A tyrosine, with its flat ring and hydrogen-bonding hydroxyl, stands among the leucines and isoleucines on one helical face of the target, a corrinoid adenosyltransferase from unclassified Syntrophaceae. The binder is an 85-residue miniprotein that lays two helices across this face. All structures and all gains or losses in binding described here are computed, and none has been checked by measurement.

Target sequence: MGAEMSTLPEDMGKLAQRIGKADVDRVEDLIDRLQEEVPFPREFVYPGKNAVSAQIDVGRTVIRRAERRAAELKQKGLLNSAEIHQYLNRLADMLFTLARYAEEKG

Starting binder sequence: MDEEEEEDIKLKKELIKDMFAITKELFRVLRILYEESPDQPNEKFFEIVGMLLGINIRLFFYVAKSFLKGIRRLRERRRRERERR

Folding the sequences together gives this model.
Amino acid sequence: MGAEMSTLPEDMGKLAQRIGKADVDRVEDLIDRLQEEVPFPREFVYPGKNAVSAQIDVGRTVIRRAERRAAELKQKGLLNSAEIHQYLNRLADMLFTLARYAEEKG
Amino acid sequence: MDEEEEEDIKLKKELIKDMFAITKELFRVLRILYEESPDQPNEKFFEIVGMLLGINIRLFFYVAKSFLKGIRRLRERRRRERERR
Repeated sequence: MGAEMSTLPEDMGKLAQRIGKADVDRVEDLIDRLQEEVPFPREFVYPGKNAVSAQIDVGRTVIRRAERRAAELKQKGLLNSAEIHQYLNRLADMLFTLARYAEEKG
Repeated sequence: MDEEEEEDIKLKKELIKDMFAITKELFRVLRILYEESPDQPNEKFFEIVGMLLGINIRLFFYVAKSFLKGIRRLRERRRRERERR
């Protein structure tokens, strides 16, 4: 009652929409399609082979940290992170695939 | 209480920083894919970039909204404390 004016403007609220299942499904579909176009060259690729692969590994480390922070916020009830956790996990998989592709091309 | 809320605000701030860093790394990776294509970027490249950018922007503002709300609560408590003195 006394705290009725604590929220952001409604236009900004539209931008702050929660990540939902449909968003995760779209990302998973795109990742699956990308993996079909980027081969899994087990015979020709070694992790950390070049500077590009090493830079992608840095990105994966940041994603893992963000995943832990999102999980903590979820435990506290401060963020709907079920879909966010899934998204971050899939993003790490995508970066792994892209790192292997970059290593093969190099 | 205030200490716990301050910890929650810090956690949201750090997640925001991570989301920004993730966006930068994602674009760097997609730039590599773009440069290694013998032809122009294909439709899947732009779909991926658009989707991930949109999701990251939505998440960024969702967490930022929670962060700003927490800051307002702290400012009100400090203001009330000063008025009691």

That tyrosine is the target's Tyr87, and the binder's second helix covers it, while the first runs along the target helix bearing Val62, Arg65 and Arg69. Each mutant is compared with the template, the best design so far. Replaced residues always belong to the binder, and the residues they touch belong to the target.

Mutant 1 carries Leu52Ile and Phe61Glu, both in the second helix. Leu52 rests on the target's Val27, Leu91 and Met94, and Phe61 on its Met12, Leu15 and Ala16. The pair is computed to be unfavorable, and no reliable binding arrangement emerges. A carboxylate probably suits Phe61's nonpolar neighbors poorly, though the altered branching at 52 could also matter.

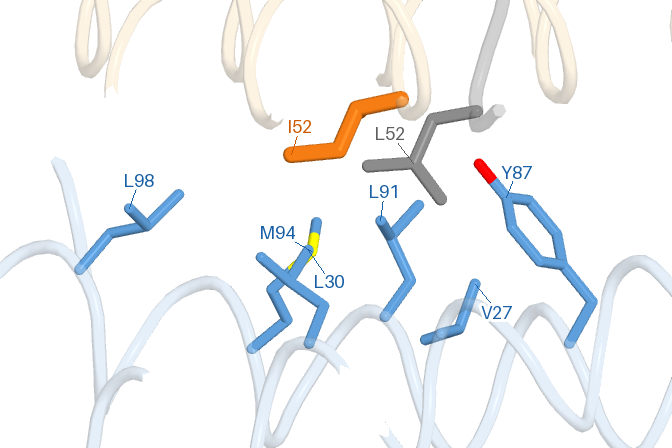
Leu52Ile near the target's Val27, Leu91 and Met94, with the old side chain gray, the new one orange and target residues blue. Throughout, dashed lines are the polar contacts of just the one model drawn; the text goes by what most predictions agree on, which may be fewer bonds.

Mutant 2 combines Leu11His, Leu15Tyr and Met51Glu. In the first helix, Leu11 lies against the target's Arg69, Glu72 and Leu73, and Leu15 against Ala66 and Ala70; in the second, Met51 touches Arg26 and Leu30. The computed effect is neutral, so the template stays. His11 hydrogen-bonds to Lys76, Tyr15 extends to Arg69, Leu73 and Leu79, and Glu51 forms a salt bridge with Arg26. These gains may only repay the lost leucine packing and the cost of taking polar groups out of water.

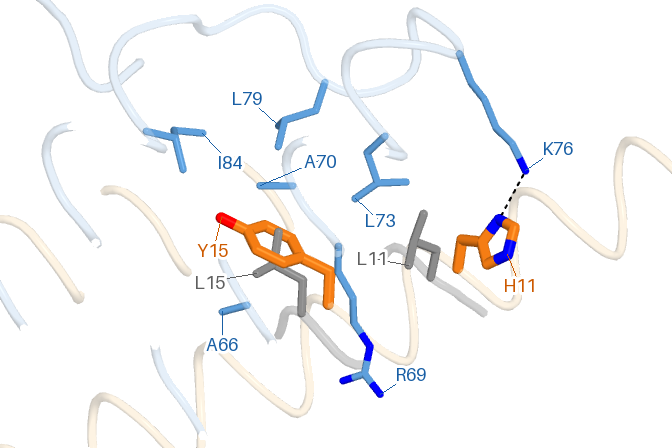
Leu15Tyr and Leu11His beside the target's Ala66, Ala70, Leu73 and Lys76.

In mutant 3 the replacements are Val29Glu and Arg58Asn. Val29 touches the target's Ile56. Arg58 pairs with Asp23 and hydrogen-bonds to the backbone of Arg18, although it sits near the like-charged Arg26. This combination is computed to be strongly unfavorable, leaving the binder's placement uncertain. Asparagine lacks arginine's reach and charge, and glutamate brings a charge to a nonpolar contact; either could be responsible.

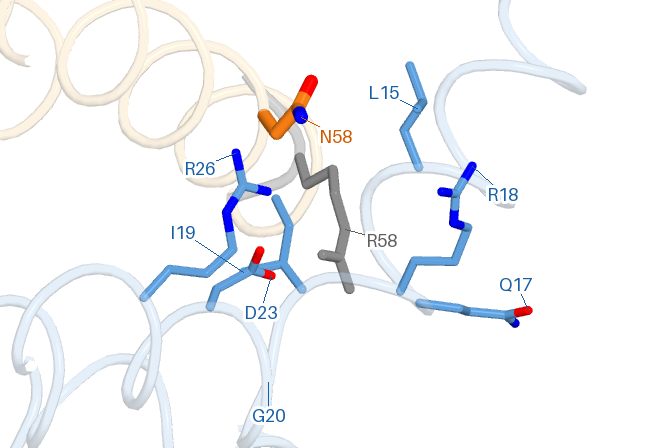
Arg58Asn with the target's Arg18, Asp23 and Arg26.

Ile22Pro and Ile48Leu make up mutant 4. Ile22, midway along the first helix, meets the target's Val62 and Ile63, while Ile48 in the second meets Leu30, Leu34 and Met94. The computed change is unfavorable, with no dependable model of the complex. Proline is the likelier cause, since it lacks the amide hydrogen that a helix needs.

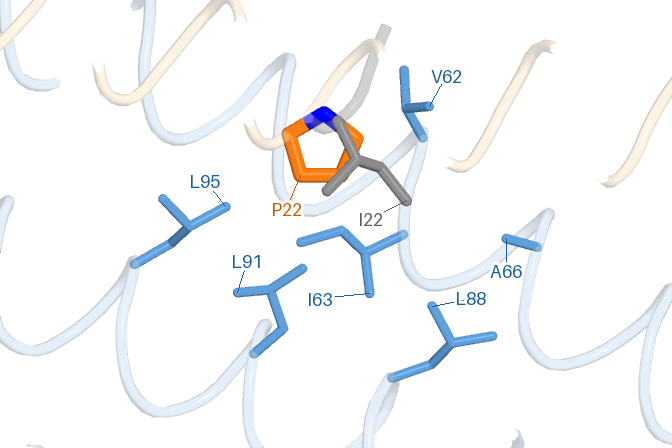
Ile22Pro opposite the target's Val62 and Ile63.

Mutant 5 alters the first helix with Leu15Lys, Glu25Gln and Glu36Gln. Leu15 covers the target's Ala66 and Ala70, Glu25 hydrogen-bonds to Gln55 and lies over Gly59, and Glu36 has no lasting partner. Together they are computed to be very unfavorable, and the binder finds no clear position. Lysine would carry positive charge onto a nonpolar patch close to Arg69, a plausible penalty.

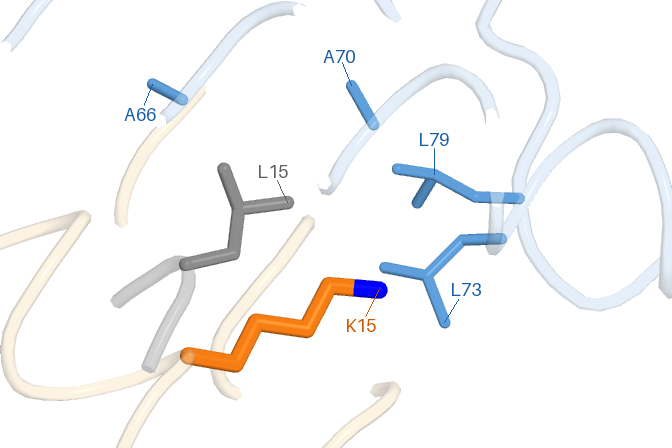
Leu15Lys, laid onto the earlier design's pose, near the target's Ala66, Ala70 and Leu73.

Mutant 6 has Asp18Arg and Ile22Val, a helical turn apart. Asp18 forms salt bridges with the target's Arg65 and Arg69 and touches Val62 and Ala66; Ile22 contacts Val62 and Ile63. The calculation finds this highly unfavorable and yields no trustworthy complex. Reversing the charge likely turns attraction into repulsion, while valine would fill less of the neighboring space.

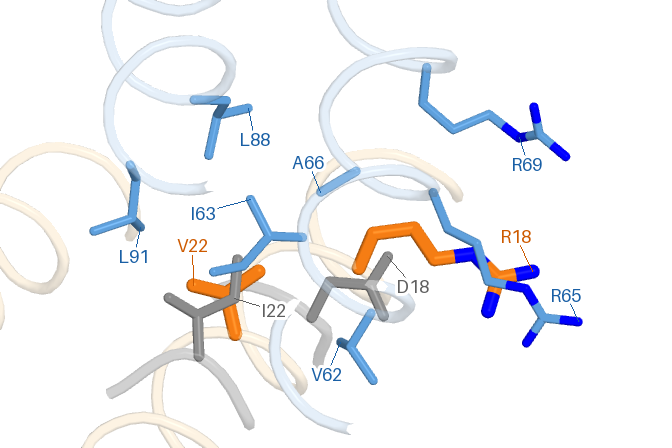
Asp18Arg and Ile22Val facing the target's Val62, Ile63, Arg65 and Arg69.

Mutant 7 brings together Asp18Pro, Glu36Trp and Arg58Phe. Asp18 and Arg58 hold salt bridges to the target's arginine pair and to Asp23, respectively, whereas Glu36 makes no regular contact. The set is computed to be unfavorable. With the bound arrangement unresolved, tryptophan's part is unknown, but losing charge pairing on both helices and adding a helical proline could account for the result.

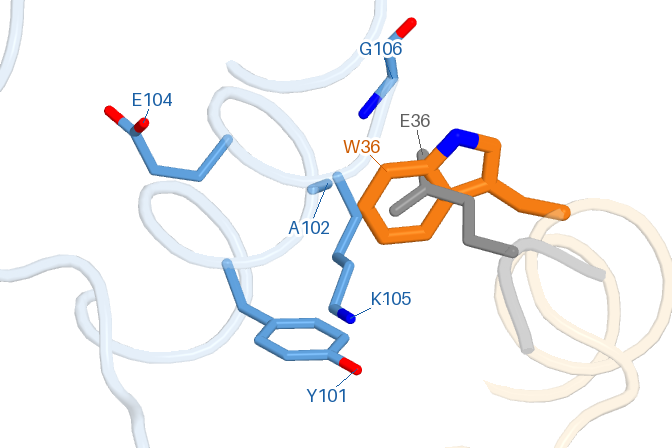
Glu36Trp near the target's Tyr101, Ala102 and Lys105.

Leu15Val, Asp18Ser and Val63Ile define mutant 8. Leu15 sits over the target's Ala66 and Ala70, Asp18 between Arg65 and Arg69, and Val63, in the second helix, against Leu79. The computed outcome is markedly unfavorable, without a credible docked structure. Serine cannot form the salt bridges, and valine is shorter and less helix-friendly than leucine, so neighboring contacts may weaken together.

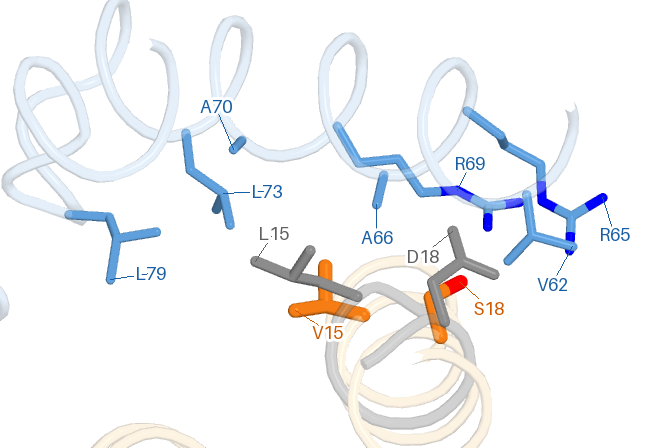
Leu15Val and Asp18Ser, laid onto the earlier design's pose, by the target's Arg65, Ala66, Arg69 and Ala70.

Mutant 9 pairs Val29Ala with Phe61Asp. Val29 leans on the target's Ile56, and Phe61 on its Met12, Leu15 and Ala16. These are computed to be unfavorable, and the model does not settle on a binding mode. Both remove hydrophobic surface, which may loosen the binder at widely separated points.

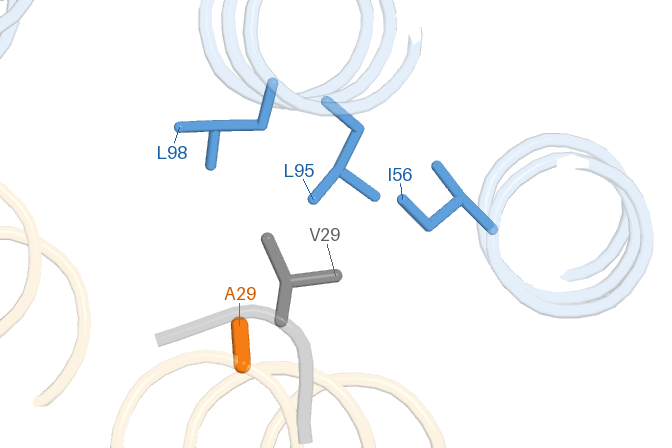
Val29Ala, laid onto the earlier design's pose, with the target's Ile56, Leu95 and Leu98.

Mutant 10 contains Asp18Ser, Ile32Gln, Ile55Gln and Phe61Asp. Asp18 and Phe61 have the partners just described; Ile32 touches the target's Val52, and Ile55 lies against Asp23 and Tyr87. Here the computed effect is unfavorable and the geometry is in doubt. Nonpolar contacts turn polar as the salt bridges at 18 are removed, so the cost cannot be assigned to one position.

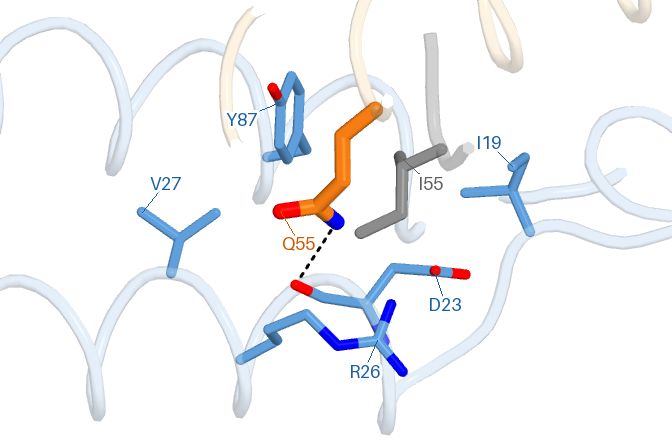
Ile55Gln beside the target's Asp23 and Tyr87.

For mutant 11 the replacements are Leu26Phe, Asn42Thr and Leu59Arg. Neither Leu26 in the first helix nor Asn42 in the connecting loop steadily touches the target, while Leu59 nestles against its Ile19 and Ile84. The mutant is computed to be unfavorable, with no convincing fit. Burying arginine between isoleucines seems the most probable difficulty.

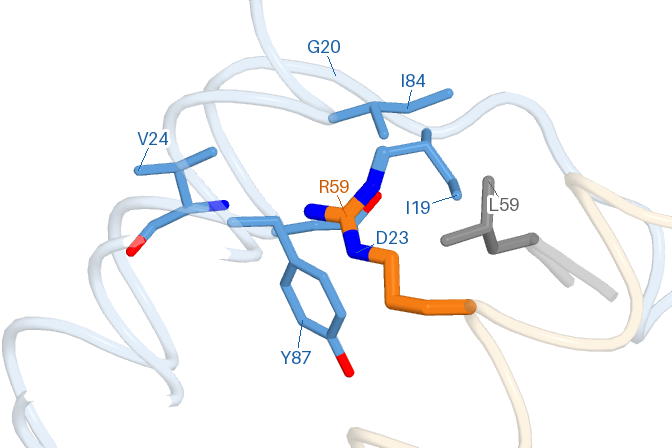
Leu59Arg among the target's Ile19, Ile84 and Tyr87.

Mutant 12 carries Ile22Arg, Leu26Phe, Glu36Gln and Arg72Tyr. Of the original residues only Ile22 keeps a steady hold on the target, at Val62 and Ile63. A large unfavorable change is computed, and the binder cannot be placed reliably. Arginine at 22 would force a long, charged side chain into a hydrophobic contact, though crowding by Phe26 may contribute.

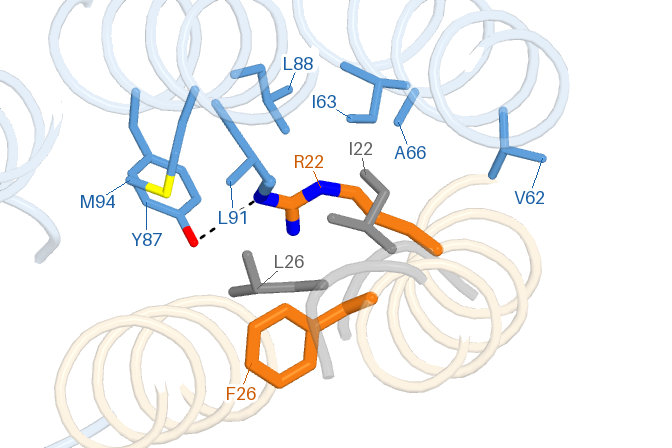
Ile22Arg and Leu26Phe near the target's Val62, Ile63, Leu91 and Met94.

Mutant 13 changes the early first helix with Lys12Phe and Glu14Leu. Lys12 lies along the target's Leu73 and Leu78, and Glu14 forms a salt bridge with Arg69. The pair is computed to be favorable and becomes the template. Phe12 only grazes Leu73, and Leu14 rests on Arg69 without charge pairing. Elsewhere, the binder's Leu15 gains Arg69, Phe67 gains Leu73 and Ser66 bonds to the Asn80 backbone, while a few other contacts lapse. The replacements' own contacts do not explain the gain, which may come from a shift in how the helices sit.

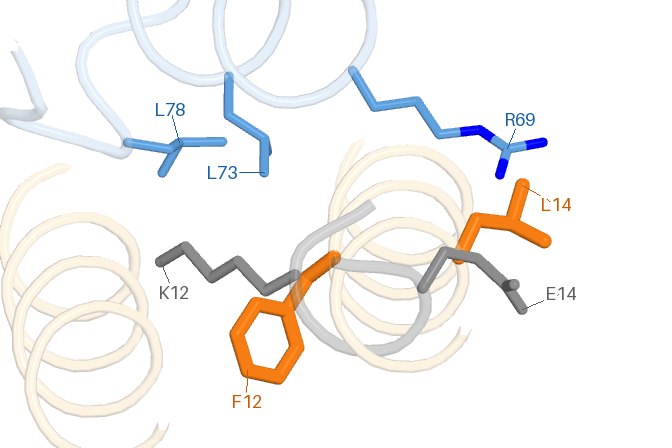
Lys12Phe and Glu14Leu with the target's Arg69, Leu73 and Leu78.

Mutant 14 adds Arg28Lys, Ile32Met and Phe45Met. Arg28 touches the target's Gln55 and Ile32 its Val52, while Phe45, early in the second helix, has no stable partner. The computed result is favorable, and all three pass into the template. Lys28 keeps Gln55, Met32 spreads across Ala51, Val52 and Gln55, and Met45 reaches Leu98, Tyr101 and Ala102. Flexible, unbranched methionines plausibly follow this surface better than the stiffer residues they replace, although none of the three is tested alone.

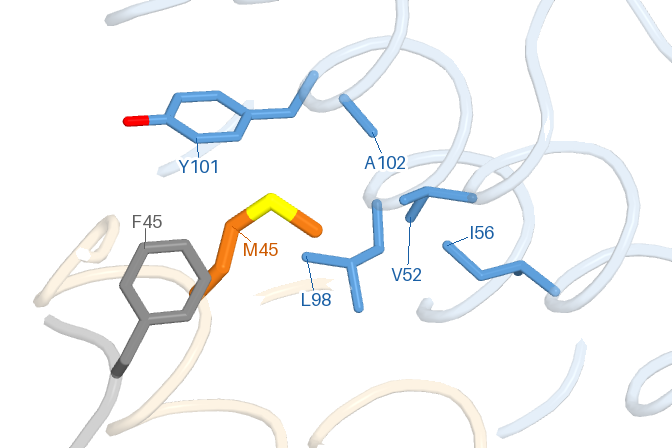
Phe45Met next to the target's Leu98, Tyr101 and Ala102.

Mutant 15 consists of Leu15Ile, Glu36Lys, Val49Tyr and Phe61Leu. Leu15 now touches the target's Ala66, Arg69 and Ala70, and Phe61 touches the target's own Leu15. Glu36 merely brushes Ala51 and Val52, as Val49 does Leu98. The group is computed to be strongly unfavorable. Ile15 trades Ala66 for Leu73, Leu61 adds Met12, Lys36 skims Val52, and Tyr49 finds no lasting partner. Despite some new packing elsewhere, the binder's Met45 loses Leu98, Tyr101 and Ala102, perhaps displaced by the bulky tyrosine a turn away.

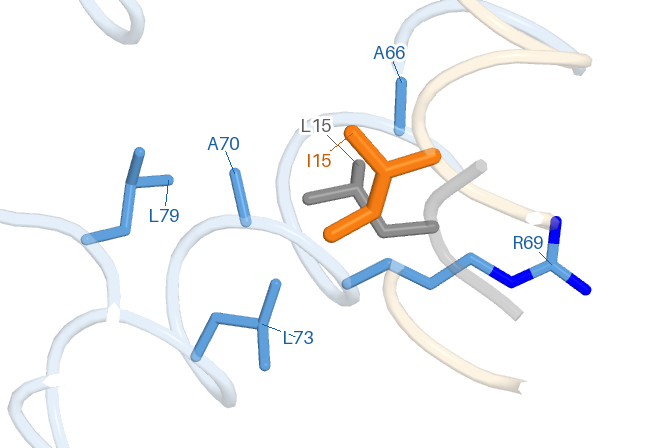
Leu15Ile against the target's Ala66, Arg69, Ala70 and Leu73.

Mutant 16 tries Ile48Thr and Ser66Val in the second helix. Ile48 contacts the target's Leu30, Leu34 and Met94, and Ser66 lightly touches Leu78, Leu79 and Ile84. Computed binding is essentially unchanged, and neither is kept. Thr48 retains Leu30 and Leu34, while Val66 settles on Leu79. The binder's Phe12 gains packing as Tyr62 and Val63 lose some, so the effects may cancel.

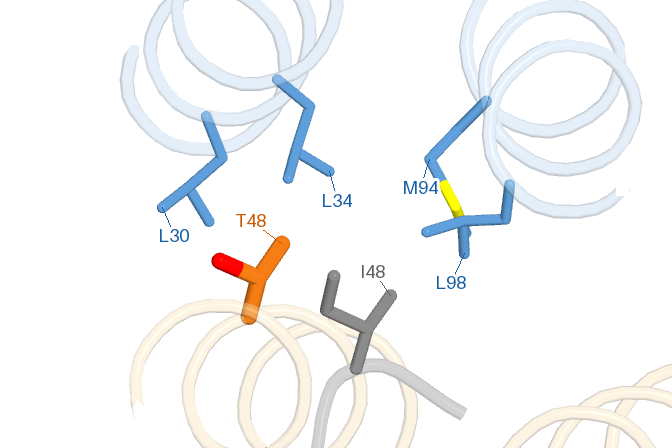
Ile48Thr among the target's Leu30, Leu34 and Met94.

In mutant 17 the replacements are Ala21Val, Val29Ser, Arg58Phe and Phe61His. Ala21 just reaches the target's Val62, and Val29 contacts Gln55 and Ile56. Arg58 engages Arg18, Ile19 and Asp23, and Phe61 lies on the target's Leu15. The computed effect is heavily unfavorable, and no well-defined complex results. Phenylalanine can supply neither arginine's salt bridge nor its hydrogen bond, and the more polar residues at 29 and 61 probably add to the loss.

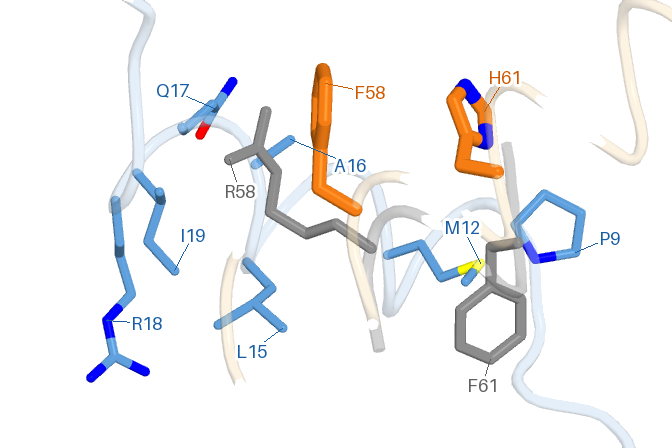
Arg58Phe and Phe61His by the target's Leu15, Gln17, Arg18 and Ile19.

Mutant 18 reworks the first helix with Leu14Asp, Leu15Trp, Ile22Leu and Glu25Tyr. Leu14 touches the target's Arg69; Leu15, Ala66, Arg69 and Ala70; Ile22, Val62 and Ile63; and Glu25, Gln55 and Gly59. The whole is computed to be unfavorable. Asp14 restores a salt bridge to Arg69, Trp15 bonds to the Ala66 backbone and reaches Leu73, Leu22 exchanges Val62 for Leu91, and Tyr25 adds Val58 but loses the Gln55 hydrogen bond. Farther along, the binder's Val29 and Leu33 lose their hold on Gln55, Ile56 and Val52, suggesting that the large rings tilt the helix.

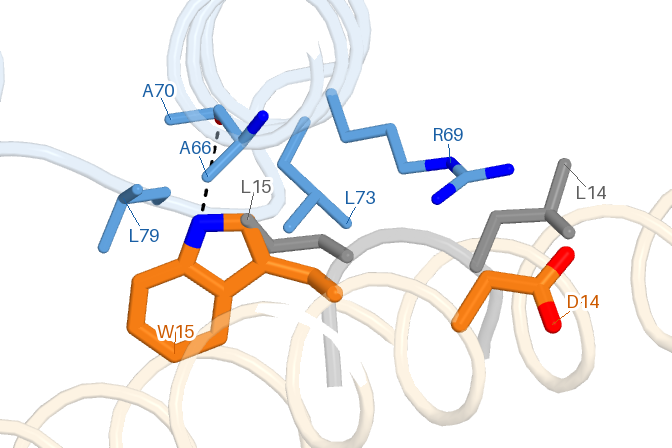
Leu15Trp and Leu14Asp facing the target's Ala66, Arg69, Ala70 and Leu73.

Mutant 19 combines Ala21Gln, Lys44Leu, Ile48Thr and Tyr62His. Ala21 scarcely meets the target's Val62, Lys44 pairs with Glu37, Ile48 contacts Leu30, Leu34 and Met94, and Tyr62 touches Arg18, Ile19, Ser81 and Ile84. This set is computed to be favorable and is carried forward. Gln21 rests on Val62, Leu44 on Leu34 and Tyr101, and Thr48 on Leu30, Met94 and Leu98. His62 hydrogen-bonds to Arg18 and the Ile19 backbone, and the binder's Asn56 regains its hydrogen bond to Tyr87. Since Thr48 also appears in neutral mutant 16, the benefit may lie in the other replacements or their combination with it.

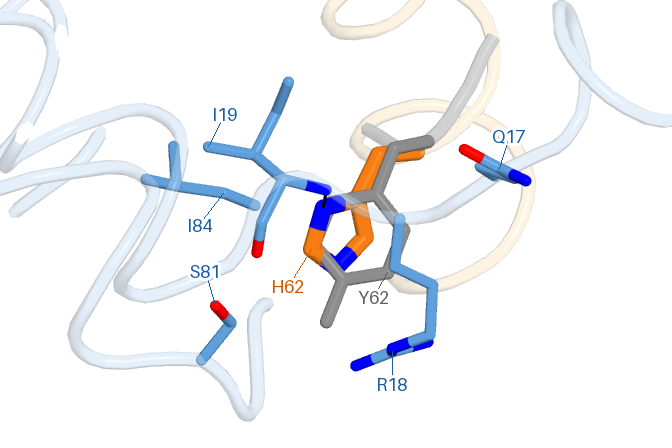
Tyr62His beside the target's Arg18, Ile19 and Ile84.

Mutant 19 is the best design overall, computed to be far more favorable than the start, with a confidently modelled interface. It accumulates Lys12Phe, Glu14Leu, Ala21Gln, Arg28Lys, Ile32Met, Lys44Leu, Phe45Met, Ile48Thr and Tyr62His.

Final binder sequence: MDEEEEEDIKLFKLLIKDMFQITKELFKVLRMLYEESPDQPNELMFETVGMLLGINIRLFFHVAKSFLKGIRRLRERRRRERERR

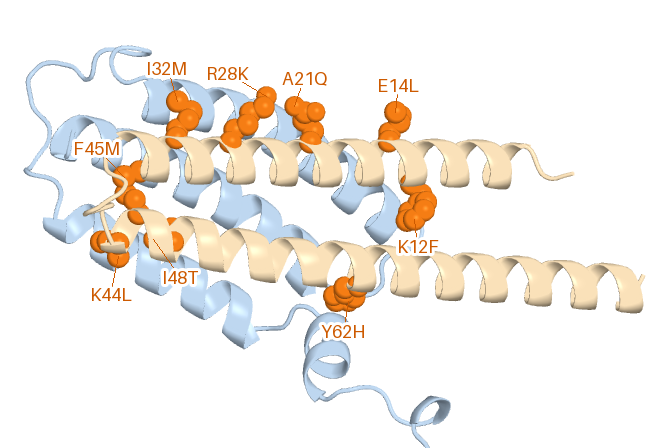
The whole final complex, with the target pale blue, the binder pale orange and side chains that differ from the start as orange spheres.

For this target, the predictions favor a hydrophobic middle with specific polar anchors, though each position's role is inferred from combined replacements. On the binder's first helix, they favor Leu15 over the target's Ala66 and Ala70, Ile22 against Val62 and Ile63, and Val29 against Ile56. On the second, Leu52, Ile55 and Leu59 cover the surface around the target's Tyr87 and Leu91. The anchors are the binder's Asp18 between Arg65 and Arg69, and Arg58 at Asp23 and the neighboring loop backbone; every mutant replacing either is computed to be unfavorable. Hydrogen bonds from the binder's Glu25, Asn56 and His62 support them.

Near the turn between the helices, the predictions favor flexible nonpolar side chains at binder positions 32, 44 and 45, reaching the target's Val52, Leu34, Leu98 and Tyr101. Threonine is tolerated at 48, and the salt bridges from 14 and 44 appear dispensable. Phenylalanine remains the preferred residue at 61, although it has no steady contact in the final model. The predictions disfavor helical prolines, charges at binder positions 15, 22, 29, 59 and 61, and bulky additions that gain local contacts while unseating others.